Antibody Fv designs against the copper chaperone CopZ from Polynucleobacter

Target sequence: MKKMIFALALSAISVQAFATTTMSLTVNGLVCAFCAQGIEKRMKALPETAAVTVDLKKKLVLVQAKEGKTLNEKLIKEEIVDSGFEVVSASLIQKSIAEINK

Starting Fv (heavy chain H: and light chain L:, each numbered sequentially): VH: QVQLQQSGPGLVKPSQTLSLTCGISGDSGSFREIIWNWLRQSPSRGLEWLGRTFYAGSWKNDYAVSMKSRITINPDTSRNQFSLQLNSVTPEDTAVYYCARKYMFPPDGDPRGFDVWGRGTLVTVSS VL: QSVLTQPPSASGTPGQRVTISCSGSSSNIGDYRVNWYQQVPGKPPKLLIYYDDNRRSGVSDRFSGSKSGTSASLAISGLQSEDEADYYCEARDDSLKAWVFGGGTKLTVL

A model of the two together, with the target as the first chain:
């Protein structure tokens, strides 16, 4: 009885370890390093953000969630619009930024 | 302490161009880090956002869809000011016009809205 | 007629709590956070609350904001005579590609 309970607990932990989420946003108007740094700062200020990467050539913003947290797409879009830029598309990817950039 | 000082004529005839200027004092070193906005207020239409200008590698403009065929906003970094031109005005354009700032990338603890406004300029469109 | 609906007036006596509502839609308040402004006659609007519930530095803790679904509220506790003003909500609207303001609420302190 104790061994079966321990095995179920291990299975739950394993499932949680694969739930890394990154939001990938295509953003028009990202053409300068100052803008990239500012976007990174805005995204890092959101409480759910673990990491951010901005690719100026692809006009791509990647926002990785903290473990166990859910990204708020609406808030992320709002921060970008408030900065003067346009969100063309956004999608959730079940990978870390490091896994995406491989 | 940042102040926004508006200037321009208070009376404009129908079909002419409304032109206003907003000068910035007390913050000349951060002109490129701020999104500069024009708004207006009238009894019939209330508060309306008209458009903005901001620097992102070059100066960019966003205009309200309702305004984009008639509006131009221009920065003038050498004079630390920005302007509004609204073409082909009608009496419905009669309003108090405001310039306002919003930080492009606000420091921690700074507000995320239209935090400093000019005093307003009443523009009447009448024959 | 604004896409954000506020009651045209509200009133209270000193010391009371007053709430001012702001009703929108999925294209504005449903997706975007709400800012609140106070306007004294003859002066420009003054930012009080940003991003639903953050008070601007120097704004009394008697002012608070909240949001639920497509509606927002500004609450003023311990009402004082200097609170008599017009109050506006504001949010981004995706359909209009603009920041939109409510019609305003005139608060009277009796």
């Amino acid at each position: 009885m104790k061994k079966m309970i321990f095995a179920l607990a291990l299975s739950a932990i394993s499932v949680q370890a694969f739930a890394t989420t990154t939001m990938s946003l295509t953003v028009n108007g990202l053409v300068c390093a100052f803008c990239a740094q500012g976007i990174e700062k805005r995204m890092k200020a959101l409480p759910e953000t673990a990491a951010v990467t901005v690719d100026l050539k692809k006009k791509l913003v990647l926002v990785q969630a903290k473990e166990g947290k859910t990204l708020n797409e609406k808030l992320i879009k709002e921060e970008i619009v408030d900065s003067g830029f346009e969100v063309v598309s956004a999608s959730l990817i079940q990978k870390s930024i490091a896994e995406i950039n491989k | 302490q940042v102040q926004l000082q508006q200037s321009g004529p208070g009376l404009v005839k129908p079909s002419q161009t409304l032109s206003l200027t907003c000068g910035i004092s007390g913050d000349s070193g951060s002109f490129r880090e701020i999104i500069w906005n024009w708004l207006r207020q009238s009894p019939s239409r209330g508060l309306e956002w008209l458009g903005r200008t901001f620097y992102a590698g070059s100066w960019k403009n966003d205009y309200a869809v309702s305004m984009k065929s008639r509006i131009t906003i221009n920065p003038d970094t050498s004079r630390n000011q920005f302007s509004l031109q609204l073409n082909s005005v009608t009496p419905e354009d009669t309003a108090v016009y405001y310039c306002a700032r919003k930080y492009m990338f606000p420091p921690d603890g700074d507000p995320r809205g239209f935090d400093v406004w000019g005093r307003g300029t009443l523009v009447t469109v009448s024959s | 007629q604004s896409v954000l609906t506020q009651p045209p007036s509200a009133s209270g006596t000193p010391g009371q709590r007053v709430t001012i509502s702001c009703s929108g839609s999925s294209s504005n308040i449903g997706d975007y956070r709400v800012n609140w402004y106070q306007q004294v006659p003859g002066k420009p609007p003054k930012l009080l609350i940003y991003y639903d519930d953050n008070r601007r530095s120097g704004v009394s803790d008697r002012f608070s904001g909240s949001k639920s679904g497509t509606s927002a509220s500004l609450a003023i506790s311990g009402l004082q005579s200097e609170d008599e003003a017009d109050y506006y909500c504001e949010a981004r609207d995706d359909s209009l590609k603009a920041w939109v303001f409510g019609g305003g609420t005139k608060l009277t302190v009796l």

All structures and binding effects described here came from computational prediction, and none was measured.

Design 1. H:I35Y and L:W99N replaced residues of the starting Fv that rested against target S83 and V81, respectively. Predicted binding was far weaker, with no reliable pose. Tyrosine may have crowded S83, or asparagine may have left the nonpolar V81 uncovered.

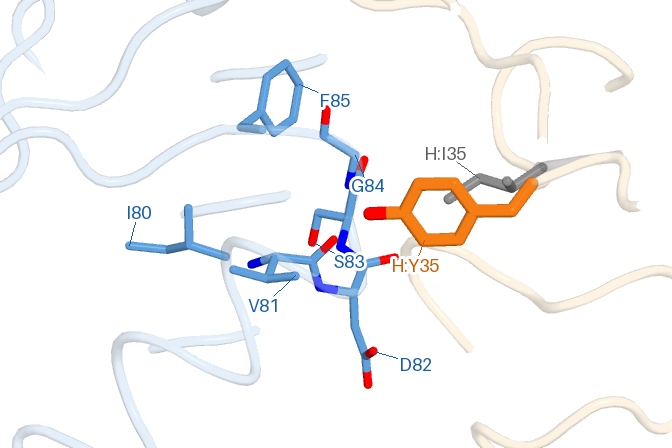
H:I35Y laid onto the starting pose near target V81 to F85, with the old side chain gray, the new one orange and target residues blue. Each close-up shows one of several predicted models, with close polar atoms joined by dashes; the text goes by what most predictions agree on, which may be fewer bonds.

Design 2. H:Y103N and H:R112K changed CDR-H3, where tyrosine made a backbone hydrogen bond to target R42 and arginine sat near that same positive residue. The design ranked about level with the start, which remained the current lead. H:N103 kept the backbone bond, suggesting that it did not need a ring, while H:K112 only grazed target D82.

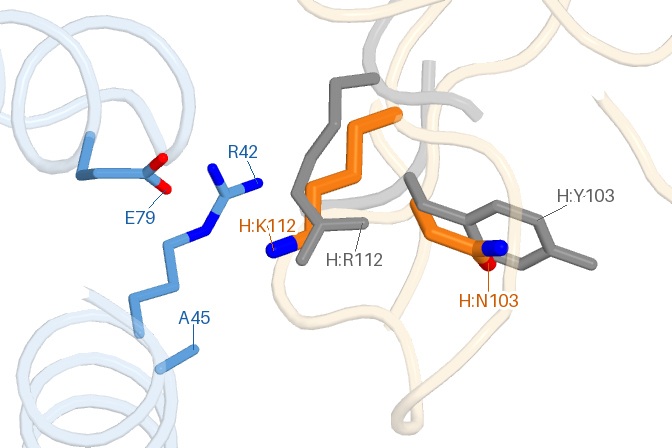
H:Y103N and H:R112K with target R42, A45 and E79.

Design 3. H:F54Y added a hydroxyl to the ring lying on target G84, and L:W99V shrank the side chain covering V81. The pair underperformed badly in silico. No dependable pose emerged, so the contacts could not show which replacement mattered.

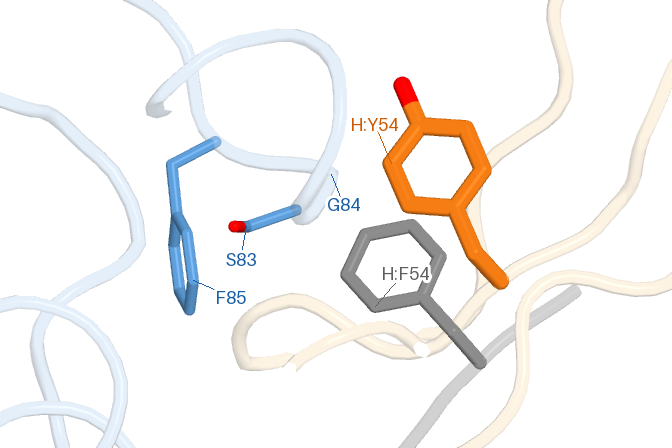
H:F54Y with target S83, G84 and F85.

Design 4. H:F54H altered the ring on target G84, while L:Y51R replaced a tyrosine that touched E79 and hydrogen-bonded to D82. This was a better predicted binder and became the current lead. Histidine kept the packing and added a hydrogen bond to the G84 backbone, which glycine leaves accessible. Arginine formed salt bridges with E79 and D82, though close to the positive R42. Either gain could have helped.

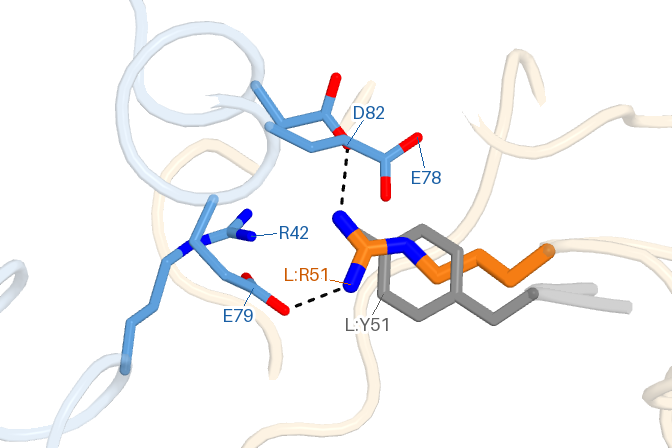
L:Y51R with target R42, E78, E79 and D82.

Design 5. H:Y103E changed a residue that now only brushed target R42 and D82, and L:R92Y changed one lying against V81. Predicted binding was stronger, and both were carried forward. L:Y92 stayed on V81, plausibly suiting that nonpolar surface better than arginine, while H:E103 made little contact with R42. Target K74 gained packing from L:Y32 but lost its bonds to L:G30 and L:D31, and L:K97 approached the like-charged K77.

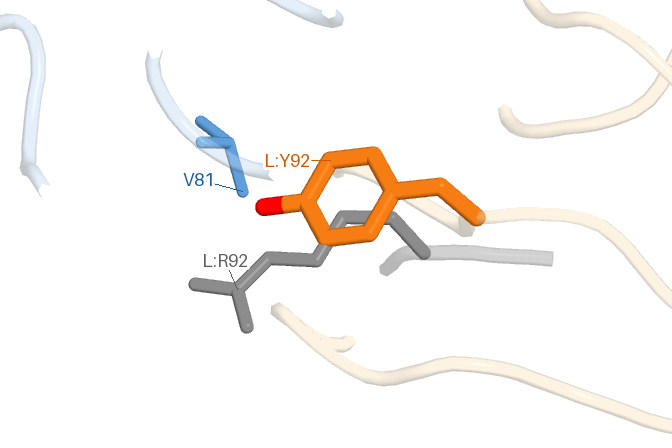
L:R92Y with target V81.

Design 6. H:I35V trimmed the side chain on target S83, and H:H54Y replaced the histidine bonded to G84. The result ranked far worse than the current lead and had no credible pose. As in design 3, tyrosine may have been too long beside G84, but neither design tested it alone.

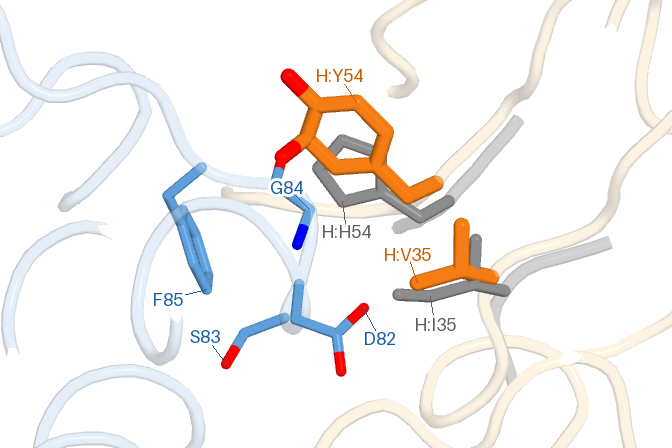
H:I35V and H:H54Y with target D82, S83, G84 and F85.

Design 7. L:Y32H shortened the ring lying on target K74 and E78, and L:Y92F removed the hydroxyl from the ring on V81. Although both were conservative, this was a much poorer predicted binder. The pose was too uncertain to explain why.

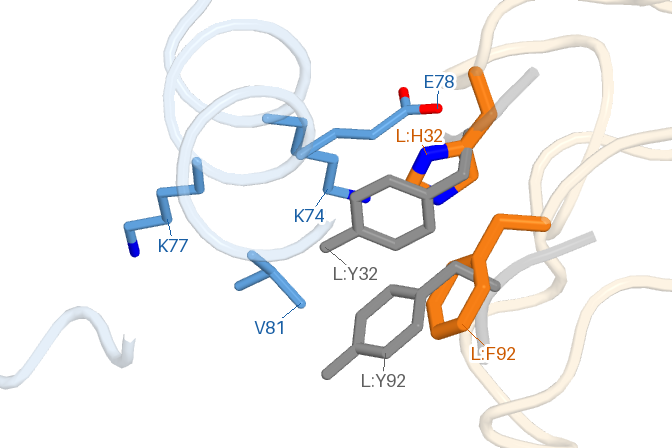
L:Y32H and L:Y92F with target K74, K77, E78 and V81.

Design 8. L:D31S and L:Y32V changed neighboring CDR-L1 residues that both touched target K74, the tyrosine also reaching E78. Predicted binding weakened sharply. Serine hydrogen-bonded to K74, but valine retained only E78, and the salt bridge from L:D94 to target K77 disappeared. Smaller side chains probably covered this helix less well.

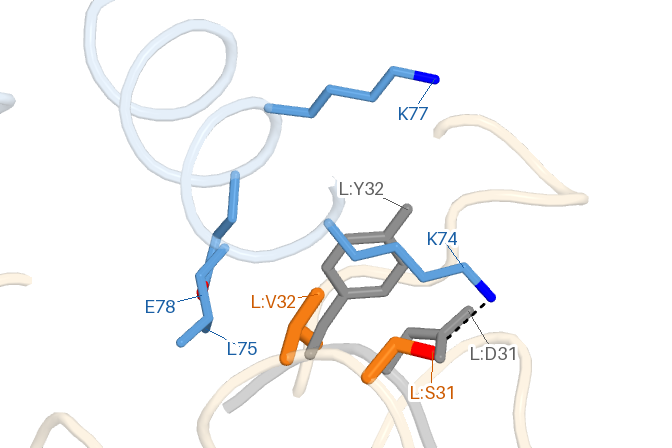
L:D31S and L:Y32V with target K74, L75, K77 and E78.

Design 9. H:H54F restored the original ring on target G84, and L:D52G changed a residue with no consistent target contact. The design underperformed the current lead by a wide margin in silico. Phenylalanine packed without the backbone hydrogen bond, and L:Y32 left K74; new salt bridges from H:R112 to E79 and L:D31 to K74 did not compensate. The missing hydrogen bond may have mattered, although glycine could also have loosened CDR-L2.

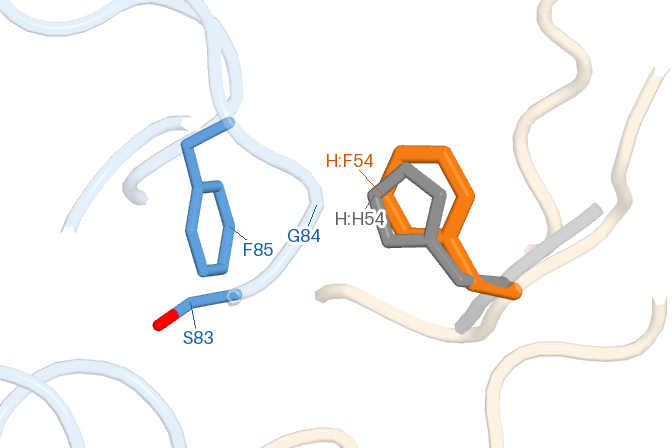
H:H54F with target S83, G84 and F85.

Design 10. H:F105T replaced the CDR-H3 ring nestled among target F34, C35, G38, I39, R42, S83 and F85, while L:W99R replaced the tryptophan on V81. It ranked far worse, without a trustworthy pose. Threonine would probably underfill that largely nonpolar pocket, and arginine may have covered V81 poorly.

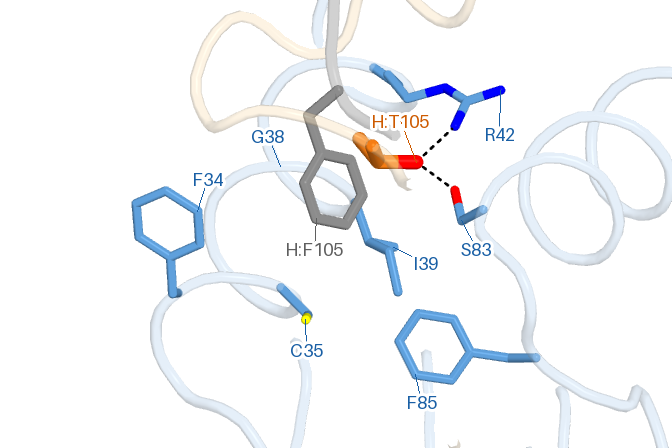
H:F105T with target F34, C35, G38, I39, R42, S83 and F85.

Design 11. H:M104Q changed a residue that lay on target S83 and made a backbone hydrogen bond to R42; L:R51Y reverted the arginine paired with E79 and close to R42. The design outperformed the current lead in silico and took its place. Glutamine kept methionine's contacts and added a hydrogen bond to the S83 backbone. Tyrosine hydrogen-bonded to E79 and D82 without placing a positive charge beside R42, and L:D31 regained its salt bridge to K74. Extra hydrogen bonding, reduced repulsion or both may explain the gain.

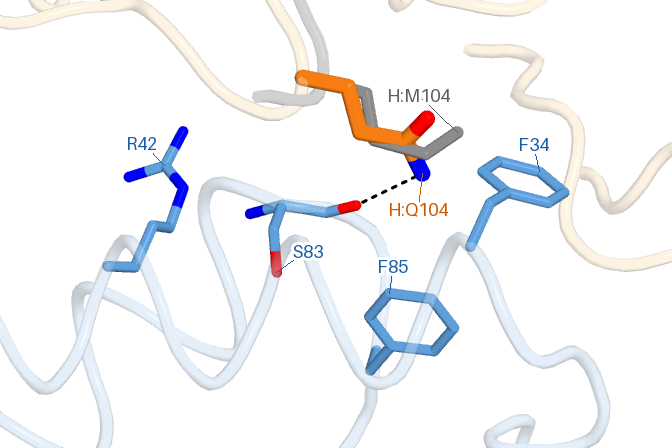
H:M104Q with target F34, R42, S83 and F85.

Design 12. H:A56L enlarged the residue against target F85, and L:D31F replaced the aspartate salt-bridged to K74. Predicted binding was much weaker. Both new side chains touched the same partners, but phenylalanine could not pair with lysine's charge, and H:R52 lost its packing on G84. L:D94 picked up a salt bridge to K74, apparently too little to offset the added bulk or lost charge.

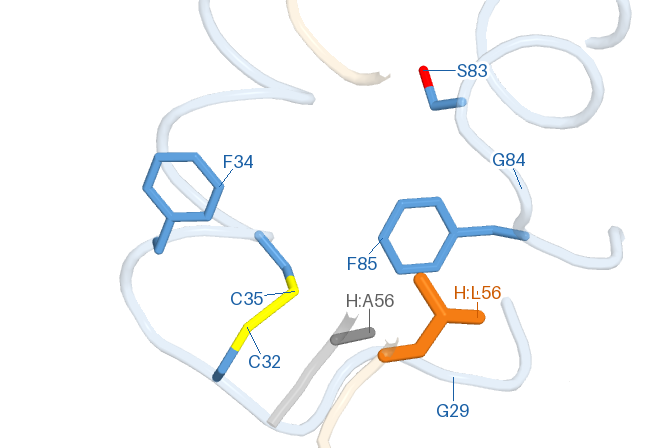
H:A56L with target G29, C32, F34, C35, S83, G84 and F85.

Design 13. H:H54A and L:Y32I removed the rings on target G84 and on K74 and E78, respectively. This was a poorer predicted binder. Alanine scarcely reached G84, and isoleucine held only E78. Contacts from H:F105 to R42, L:Y51 to E79 (packing) and L:D94 to K77 also lapsed, suggesting a looser fit across the interface.

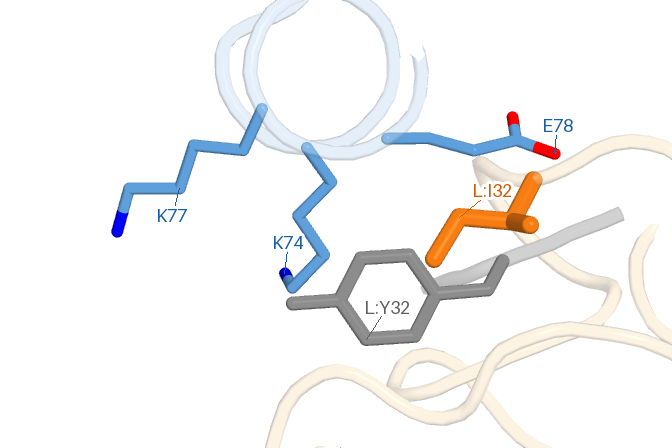
L:Y32I with target K74, K77 and E78.

Design 14. H:I35R put a long, charged side chain at the contact with target S83, and H:G57V enlarged a glycine that skimmed C32 and F34. The design ranked far below the current lead, and its pose could not be trusted. Arginine may not have fitted, or valine may have strained CDR-H2.

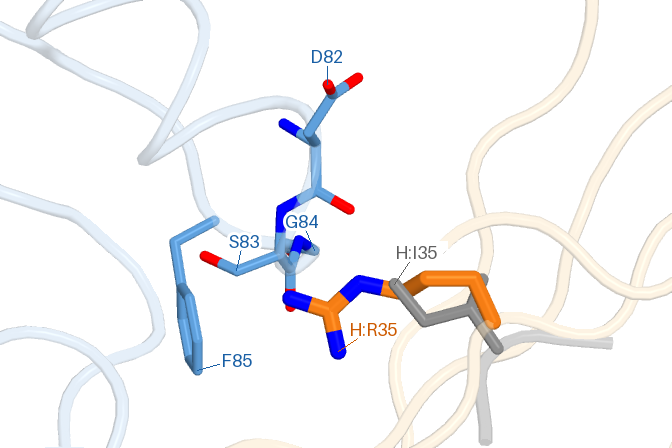
H:I35R laid onto the current lead's pose, with target D82, S83, G84 and F85.

Design 15. H:Q104L removed the amide bonded to the target S83 backbone, and H:F105Y added a hydroxyl to the ring in the pocket between F34 and F85. Predicted binding fell steeply, with no reliable pose. Leucine has no side-chain hydrogen-bonding group, and the pocket may not have accommodated a hydroxyl.

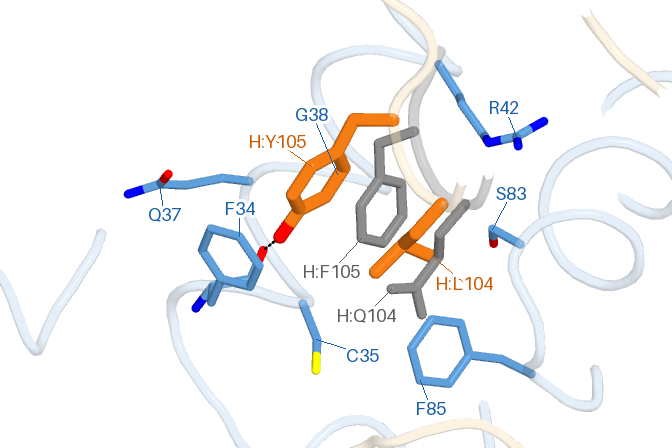
H:Q104L and H:F105Y with target F34, C35, Q37, G38, R42, S83 and F85.

Design 11 was the best overall. It ranked far better than the start, had a confidently modelled interface, and carried H:F54H, H:Y103E, H:M104Q and L:R92Y.

Final sequence: VH: QVQLQQSGPGLVKPSQTLSLTCGISGDSGSFREIIWNWLRQSPSRGLEWLGRTHYAGSWKNDYAVSMKSRITINPDTSRNQFSLQLNSVTPEDTAVYYCARKEQFPPDGDPRGFDVWGRGTLVTVSS VL: QSVLTQPPSASGTPGQRVTISCSGSSSNIGDYRVNWYQQVPGKPPKLLIYYDDNRRSGVSDRFSGSKSGTSASLAISGLQSEDEADYYCEAYDDSLKAWVFGGGTKLTVL

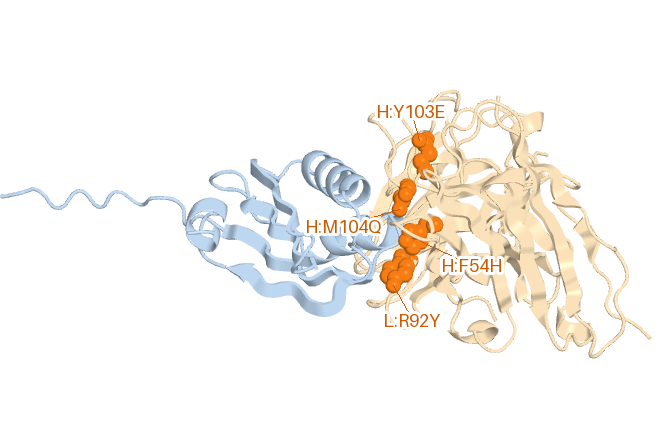
The final complex, with the target pale blue, the binder pale orange and side chains that differ from the start as orange spheres.

Because replacements came in pairs, preferences at single positions remain inferences. The predictions favor phenylalanine at H:105 in the pocket lined by target F34, C35, I39 and F85, with isoleucine at H:35 on S83 and a small H:A56 beside F85. They favor hydrogen-bonding side chains, H:H54 and H:Q104, against the backbone of target G84 and S83. Along the target helix from K74 to D82, they favor aromatic cover from L:Y32 on K74 and E78 and from L:Y92 and L:W99 on V81, with L:Y51 bonding to E79 and D82. Complementary charges complete that face: L:D31 with K74, L:D94 with K77, L:R33 with E78 and E79, and H:K102 with D82. The predictions argue against replacing H:I35, H:F105, L:Y32 or L:W99, and against tyrosine at H:54, since every design containing such a change ranked worse.